Biochemist: What surface does this nanobody cover on its target, a DUF86 domain-containing protein from Hyphomicrobiales? Here are the sequences, numbered sequentially rather than by an antibody scheme.

Target: MTEAETLIREIESLRETIRREWFNIRLDTLTHDDRVVIRDHIERCHADLKILLDRLWNLADEKSN

Starting binder: QLQLVETGGGLVKPGGSLRLSCVVSGFPVRNNLMAWVRQAPGKELEWVSDIFGYTGSTYYADSVKGRFTISTDNAKNTLYLQMSSLKPEDTAVYYCARVGYANPPAYAYWGQGTQVTVSS

The two are predicted to dock like this:
């Protein structure tokens, strides 16, 4: 797989994880501590996603030039 | 420098339609992961829809699937959310976001949001 194809797959995986966690955080059976854990995970996923998006941007910008 | 401005909210009756717009400056929407999220007062933030301009792939939460459509107009650098068959449960402030760049922990998006109220 090319680097861009790998990045897209990883980005899609993080998209799915973020969406799942936003669904899970709204479950009415969660404790406060459960919600804190889910929010921390969402934050880490966003940080990782930014890294991947920045790398994909750099590849796309190089190709457009 | 970066700015996202949401518009198009308002008061509508159940079954009505609205189109939300998010005008973006500072980066191109066509190459980004863009999302609509919403928050009702006192509730957790809900992920409504997203679009990855790079692949064209879209996502909709089950609560809005079949009723809402996310799209972009690359010439205007604008993200849209077409909402139809609106329900009282859709009442919220709607925000657009550049996913991955929103600043946790508040998940504060760069716009101030636009209020949608669905009431008979």
């Amino acid at each position: 797989m090319t680097e861009a194809e790998t990045l897209i797959r990883e980005i899609e995986s993080l998209r799915e994880t973020i969406r799942r966690e936003w669904f899970n955080i709204r479950l009415d059976t969660l404790t406060h501590d459960d919600r804190v854990v889910i929010r921390d995970h969402i934050e880490r996923c966003h940080a990782d996603l930014k890294i991947l998006l920045d790398r994909l941007w750099n590849l796309a910008d190089e190709k457009s030039n | 420098q970066l700015q996202l401005v949401e518009t198009g909210g308002g008061l509508v009756k159940p079954g009505g339609s609205l189109r939300l717009s998010c005008v973006v400056s500072g980066f191109p929407v066509r190459n980004n992961l863009m999302a609509w999220v919403r928050q009702a007062p006192g509730k957790e933030l809900e992920w409504v829809s997203d679009i990855f301009g790079y692949t064209g792939s879209t996502y909709y939460a089950d609560s809005v699937k079949g009723r809402f459509t996310i799209s972009t107009d690359n010439a205007k650098n604008t993200l849209y959310l077409q909402m139809s068959s609106l329900k009282p449960e859709d009442t919220a402030v709607y925000y657009c976001a550049r996913v991955g760049y929103a600043n946790p922990p508040a998940y504060a998006y760069w716009g101030q949001g636009t209020q949608v109220t669905v009431s008979s």

Structural biologist: It covers a helical surface where leucines, isoleucines and tryptophans lie among charged side chains. All structures and outcomes here are computed, so they describe how good an interface looks in prediction, with no experiment behind them.

Biochemist: Each round edits the best design so far, the baseline. Do N31P in CDR1 and G100D in CDR3 together weaken or strengthen the grip?

Structural biologist: They weaken it greatly in the prediction. Binder N31 rests against target W57, while binder G100 grazes target H46, L49 and K50. The variant has no reliable pose. Proline restricts the backbone and aspartate adds bulk and charge, so either could be responsible.

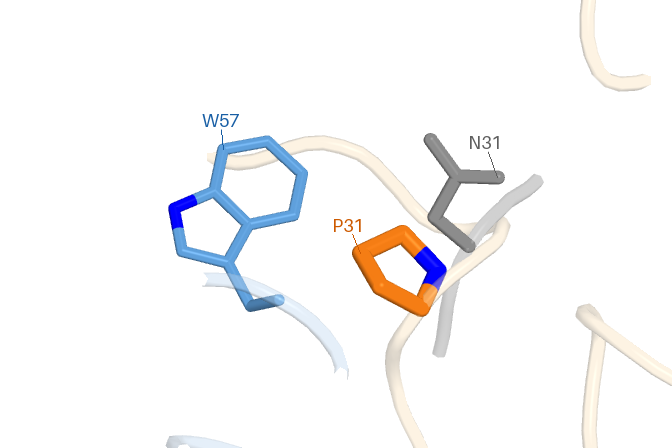
N31P near target W57, with the old side chain gray, the new one orange and target residues blue. Here and below, any dashes link polar atoms that lie close in one sampled model; some don't hold up in repeat predictions, and the text doesn't count them.

Biochemist: Would P28T in CDR1 with T58A in CDR2 tighten or loosen the grip?

Structural biologist: Neither, by prediction, so the baseline stays. Binder position 28 loses its contact with target W57, position 58 skims target R15 either way, and binder Y59 gains packing against that arginine. The proline's contact seems dispensable in this pairing.

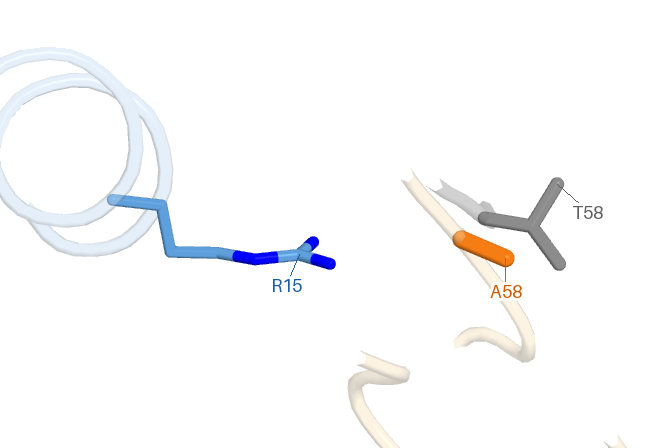
T58A beside target R15.

Biochemist: Can the L33D variant, edited in CDR1, out-bind the baseline?

Structural biologist: No, it is predicted to fall far short. Binder L33 lies against target R15, and with aspartate there is no dependable pose. An acid near arginine sounds attractive, but this spot probably needs nonpolar packing, and burying a charge is costly.

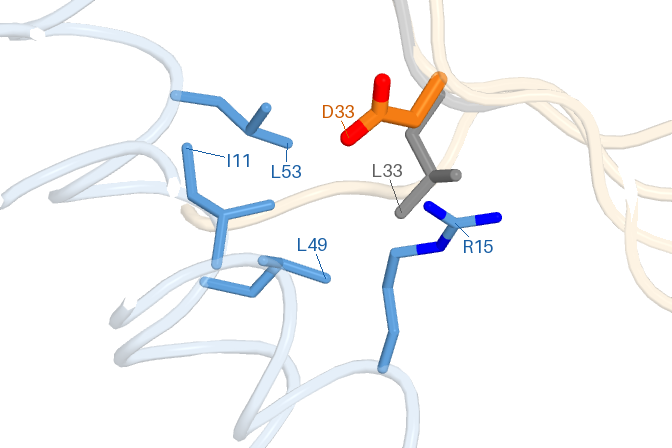
L33D laid onto the earlier pose, with target I11, R15, L49 and L53.

Biochemist: Does Y54I in CDR2 weaken or strengthen the hold?

Structural biologist: It weakens the predicted hold. The tyrosine spans target I8 and L56, whereas isoleucine keeps only L56. Binder W47 also loses target I18, and binder V99 loses target L49. A shorter, branched side chain may fit this patch poorly.

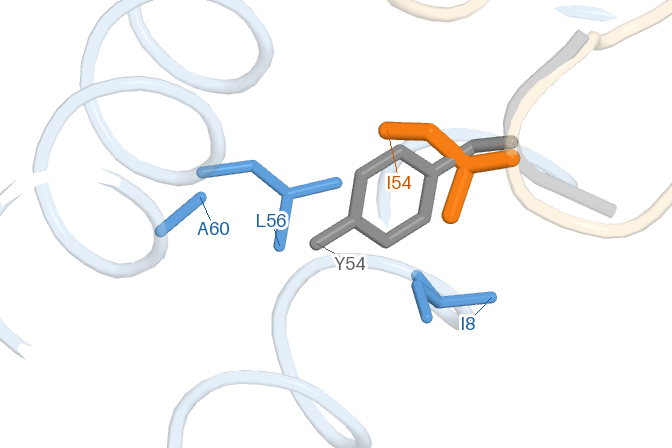
Y54I with target I8, L56 and A60.

Biochemist: Would Y54M tighten or loosen it?

Structural biologist: Likely neither: the computed grip is about the same, and the baseline stands. Methionine also keeps target L56 and loses I8, and binder V99 again leaves target L49, so those losses alone cannot explain isoleucine's result. Methionine's flexibility may make it easier to accommodate.

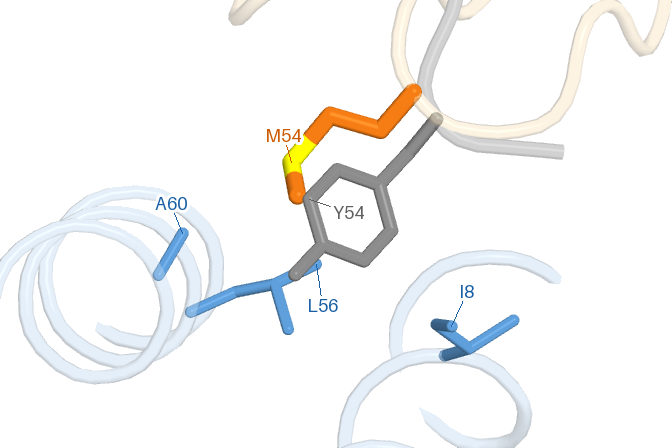
Y54M with target I8, L56 and A60.

Biochemist: Can N31Y in CDR1 with P105Y in CDR3 out-bind the baseline?

Structural biologist: Yes, it is predicted to, and both edits enter the baseline. Binder Y31 keeps the contact with target W57 and adds A60. Binder P105 only brushes target E43, but Y105 settles against target W22, I25 and R39. Elsewhere, binder Y59 gains target R15 and binder P104 gains target H46, while contacts with target I18 and L49 go, as does binder D50's salt bridge to target R19. The rings plausibly bury more surface, though neither edit can be credited alone.

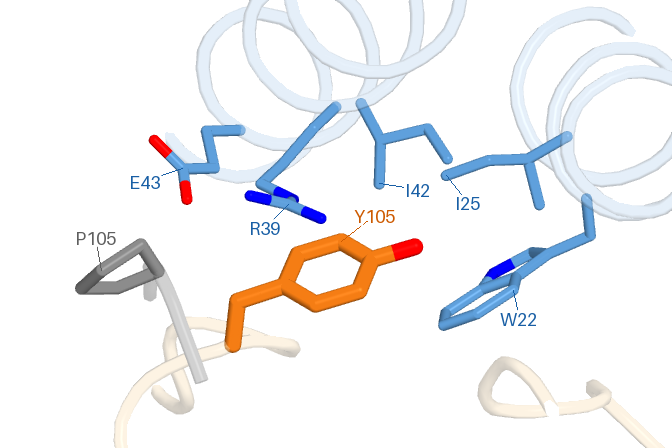
P105Y among target W22, I25, R39, I42 and E43.

Biochemist: Do P28S and Y105E weaken or strengthen that grip?

Structural biologist: They weaken it in the model. Binder position 28 lets go of target W57, position 105 gives up target W22, I25 and R39, and binder P104 loses target H46. Glutamate forms no steady contact, despite the arginine in that patch. Losing the ring is a plausible cause, but this round doesn't separate the edits.

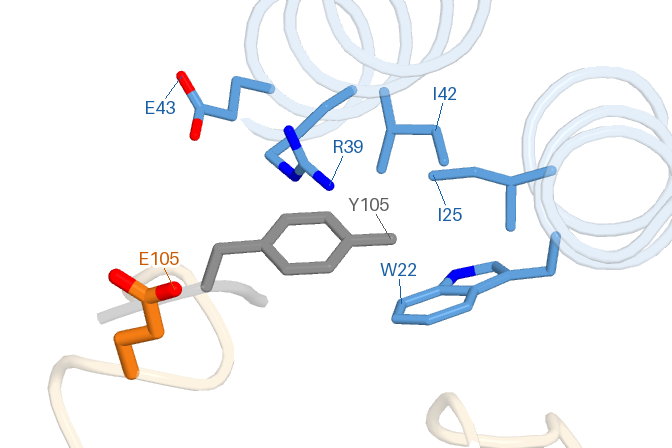
Y105E with target W22, I25, R39, I42 and E43.

Biochemist: Would T55A and T58V, both in CDR2, tighten or loosen the hold?

Structural biologist: They are expected to loosen it. Binder T55 leans on target I8, while alanine hardly reaches I8 or E12. Valine at binder position 58 loses the threonine's faint contact with target R15. Binder S57 gains a hydrogen bond to target E12, apparently without making up the difference. Both edits remove a hydroxyl, and the first also costs packing, but their shares of the decline are unknown.

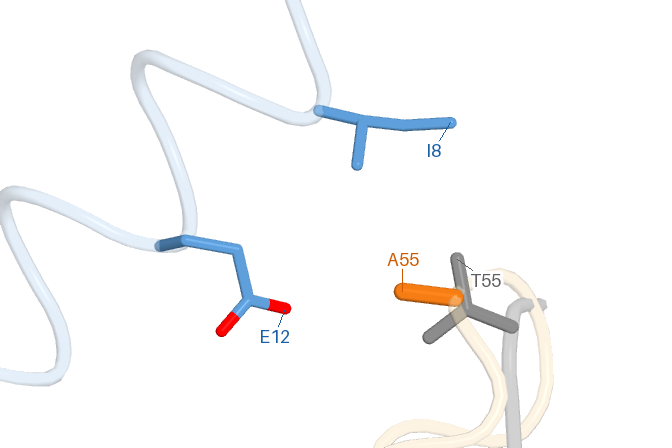
T55A beside target I8 and E12.

Biochemist: Can Y59K in CDR2 beat the baseline?

Structural biologist: No, the prediction is a tie, so tyrosine stays. It lies against target R15 and R19, while lysine keeps R15 and trades R19 for a salt bridge to target E16. Binder Y105 also picks up target I42. The gains may simply offset the lost packing.

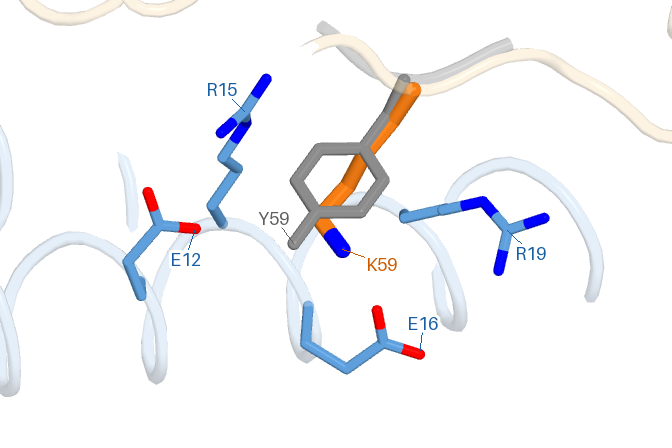
Y59K with target E12, R15, E16 and R19.

Biochemist: Does F52Q in CDR2 weaken or strengthen binding?

Structural biologist: It sharply weakens predicted binding. Binder F52 sits against target I11, L53 and L56, and with glutamine the binder cannot be placed with confidence. A polar amide probably suits that hydrophobic cluster badly, since those side chains offer no hydrogen bonds.

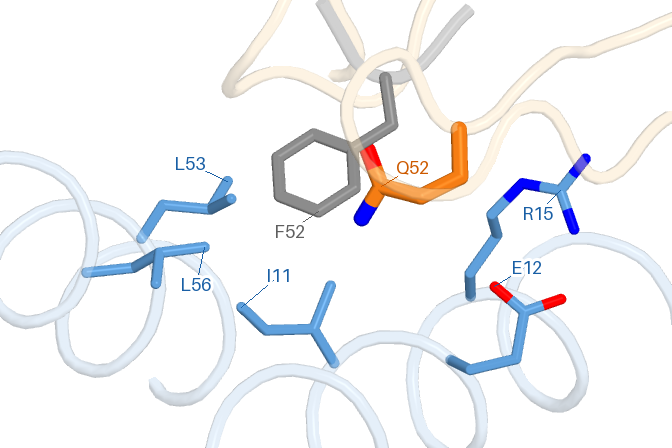
F52Q with target I11, E12, R15, L53 and L56.

Biochemist: Would G100A in CDR3 tighten or loosen the grip?

Structural biologist: It loosens the modelled grip a great deal. Binder G100 lightly touches target H46 and K50, and alanine grazes only H46. Farther away, binder T55 gains a hydrogen bond to target E12, but in the binder's framework, E44 and E46 lose contacts with target R26, and L45 leaves target W22. The local contacts don't explain so large an effect from one methyl group. Perhaps the loop needs a backbone shape that only glycine adopts easily.

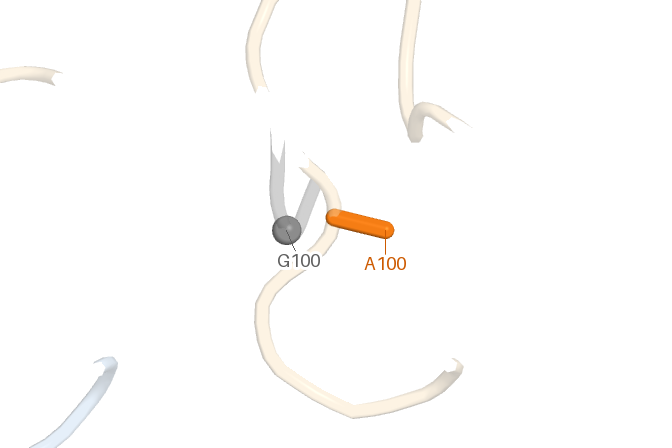
G100A, with the old binder laid onto the new pose and no target residue near enough to be drawn.

Biochemist: Can the F52L variant out-bind the baseline?

Structural biologist: Yes, by prediction it can, and it becomes the baseline. Where phenylalanine presses against target I11, L53 and L56, leucine makes only glancing contact with target I11, E12, R15 and L53. The contacts alone don't account for the gain. Leucine is smaller than phenylalanine and, unlike glutamine, stays nonpolar, so it may ease crowding without putting an amide in a greasy spot.

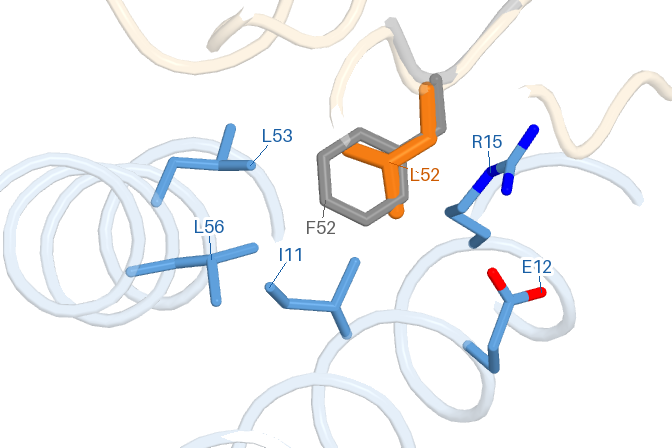
F52L with target I11, E12, R15, L53 and L56.

Biochemist: Does T55K in CDR2 weaken or strengthen the hold?

Structural biologist: It weakens the computed hold severely. The threonine's packing against target I8 gives way to a lysine that only skims I8 and E12, with no salt bridge. Binder Y59 loses its hydrogen bond to target E12 and its packing against R15, and binder N103 loses a hydrogen bond to target E43. Binder V37, W47 and S57 gain contacts with target W22, I18 and E12, respectively. A long, charged side chain may fit badly here and disturb how the rest of the binder sits.

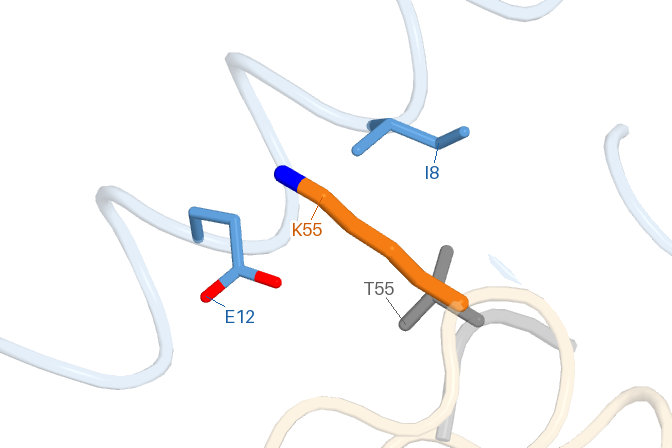
T55K beside target I8 and E12.

Biochemist: Would G100I tighten or loosen the grip?

Structural biologist: It is predicted to loosen it drastically. Isoleucine keeps just a faint touch on target H46, where glycine also brushes K50, and the pose shifts. Binder L33 comes away from target L53, and binder E44 loses both its backbone hydrogen bond to target R26 and its salt bridge to R35. Together with the alanine result, this suggests that the loop cannot take a side chain here and keep its fit.

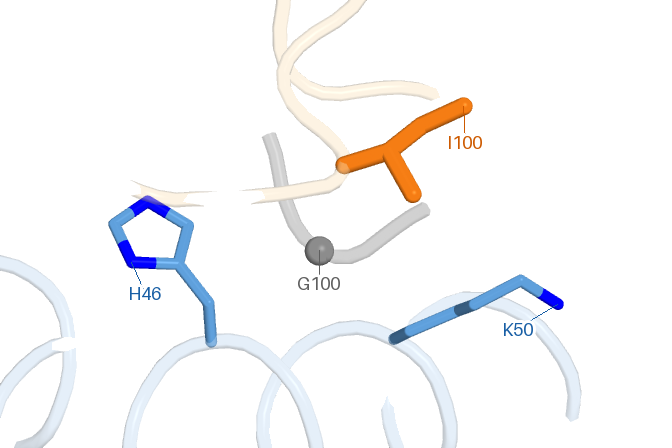
G100I near target H46 and K50.

Biochemist: Can a variant with D50G in CDR2 and Y109L in CDR3 outdo the baseline?

Structural biologist: No, it falls far short in the prediction. Binder D50 forms a salt bridge with target R15, while binder Y109 has no lasting contact with the target. After both edits, no trustworthy pose emerges. Taking away the arginine's acidic partner is a likely cause, but the tyrosine could also matter by supporting the binder's own structure.

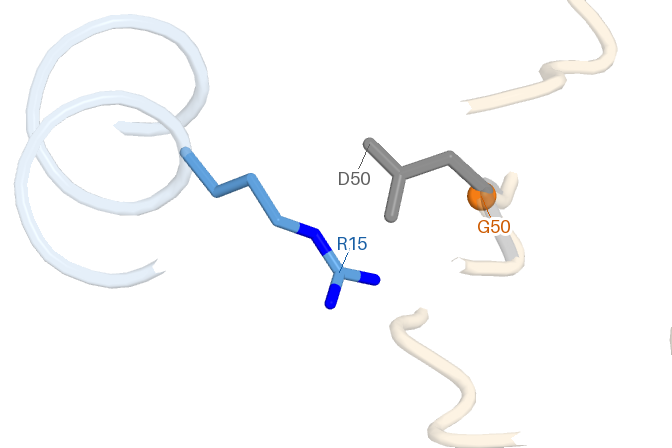
D50G laid onto the earlier pose, with target R15.

Biochemist: Do T55I in CDR2 and Y101K in CDR3 weaken or strengthen binding?

Structural biologist: They greatly weaken the expected binding. Binder position 55 still rests on target I8. Binder Y101, however, lies against target K50 and D54 and hydrogen-bonds to both the side chain and backbone of D54, whereas lysine merely grazes K50, a like charge. Binder L33, Y54 and P104 also lose target L53, I8 and W22, respectively, while binder S57 gains a hydrogen bond to target E12. The contacts point toward the lost tyrosine, though neither edit is tested alone.

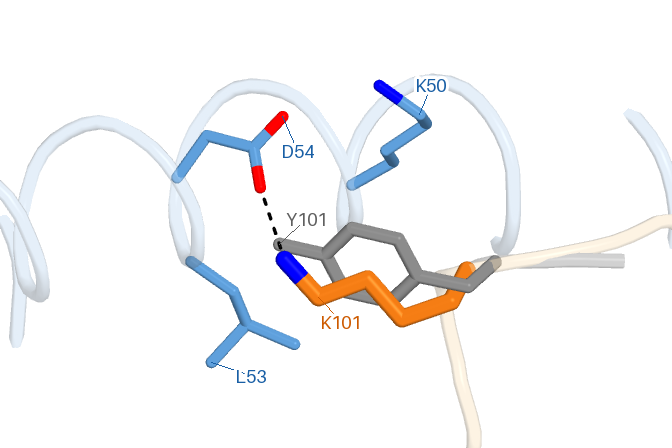
Y101K with target K50, L53 and D54.

Biochemist: Which design comes out best overall?

Structural biologist: The one carrying N31Y, F52L and P105Y. It is predicted to bind far better than the starting binder, and its interface is modelled with confidence.

Final binder: QLQLVETGGGLVKPGGSLRLSCVVSGFPVRYNLMAWVRQAPGKELEWVSDILGYTGSTYYADSVKGRFTISTDNAKNTLYLQMSSLKPEDTAVYYCARVGYANPYAYAYWGQGTQVTVSS

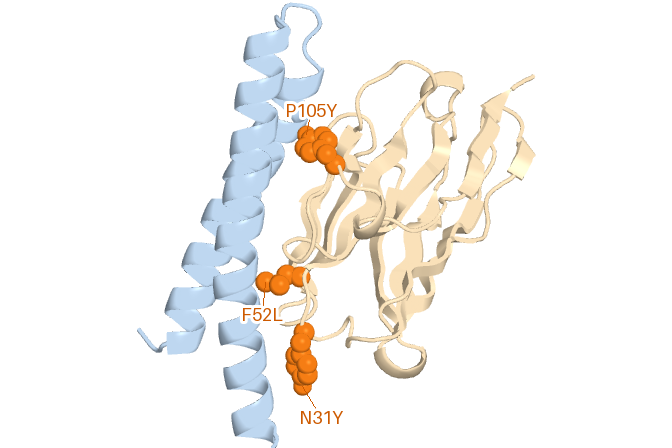
The whole final complex, with the target pale blue, the binder pale orange and the side chains from N31Y, F52L and P105Y as orange spheres.

Biochemist: So what does this target want from a binder?

Structural biologist: The predictions favor aromatic and nonpolar cover for two target tryptophans. Binder F27, P28 and Y31 gather around target W57, and binder L45, W47, P104 and Y105 around target W22. They also favor tyrosine at binder position 101, packing and hydrogen-bonding at target D54, and tyrosine or methionine at binder position 54, against target L56. Leucine suits binder positions 33 and 52, threonine suits 55, and 100 is best left as glycine. Acidic side chains meet the arginines: binder D50 pairs with target R15, and the binder's framework residues E44 and E46 pair with target R35 and R26.

The predictions argue against aspartate at binder position 33, glutamine at 52, isoleucine at 54, lysine at 55 and every side chain tried at 100. Replacing binder D50, Y101 or Y105 also looks risky, although that evidence comes from paired edits. An opposite charge nearby on the target is a poor reason to give up a side chain that already packs well.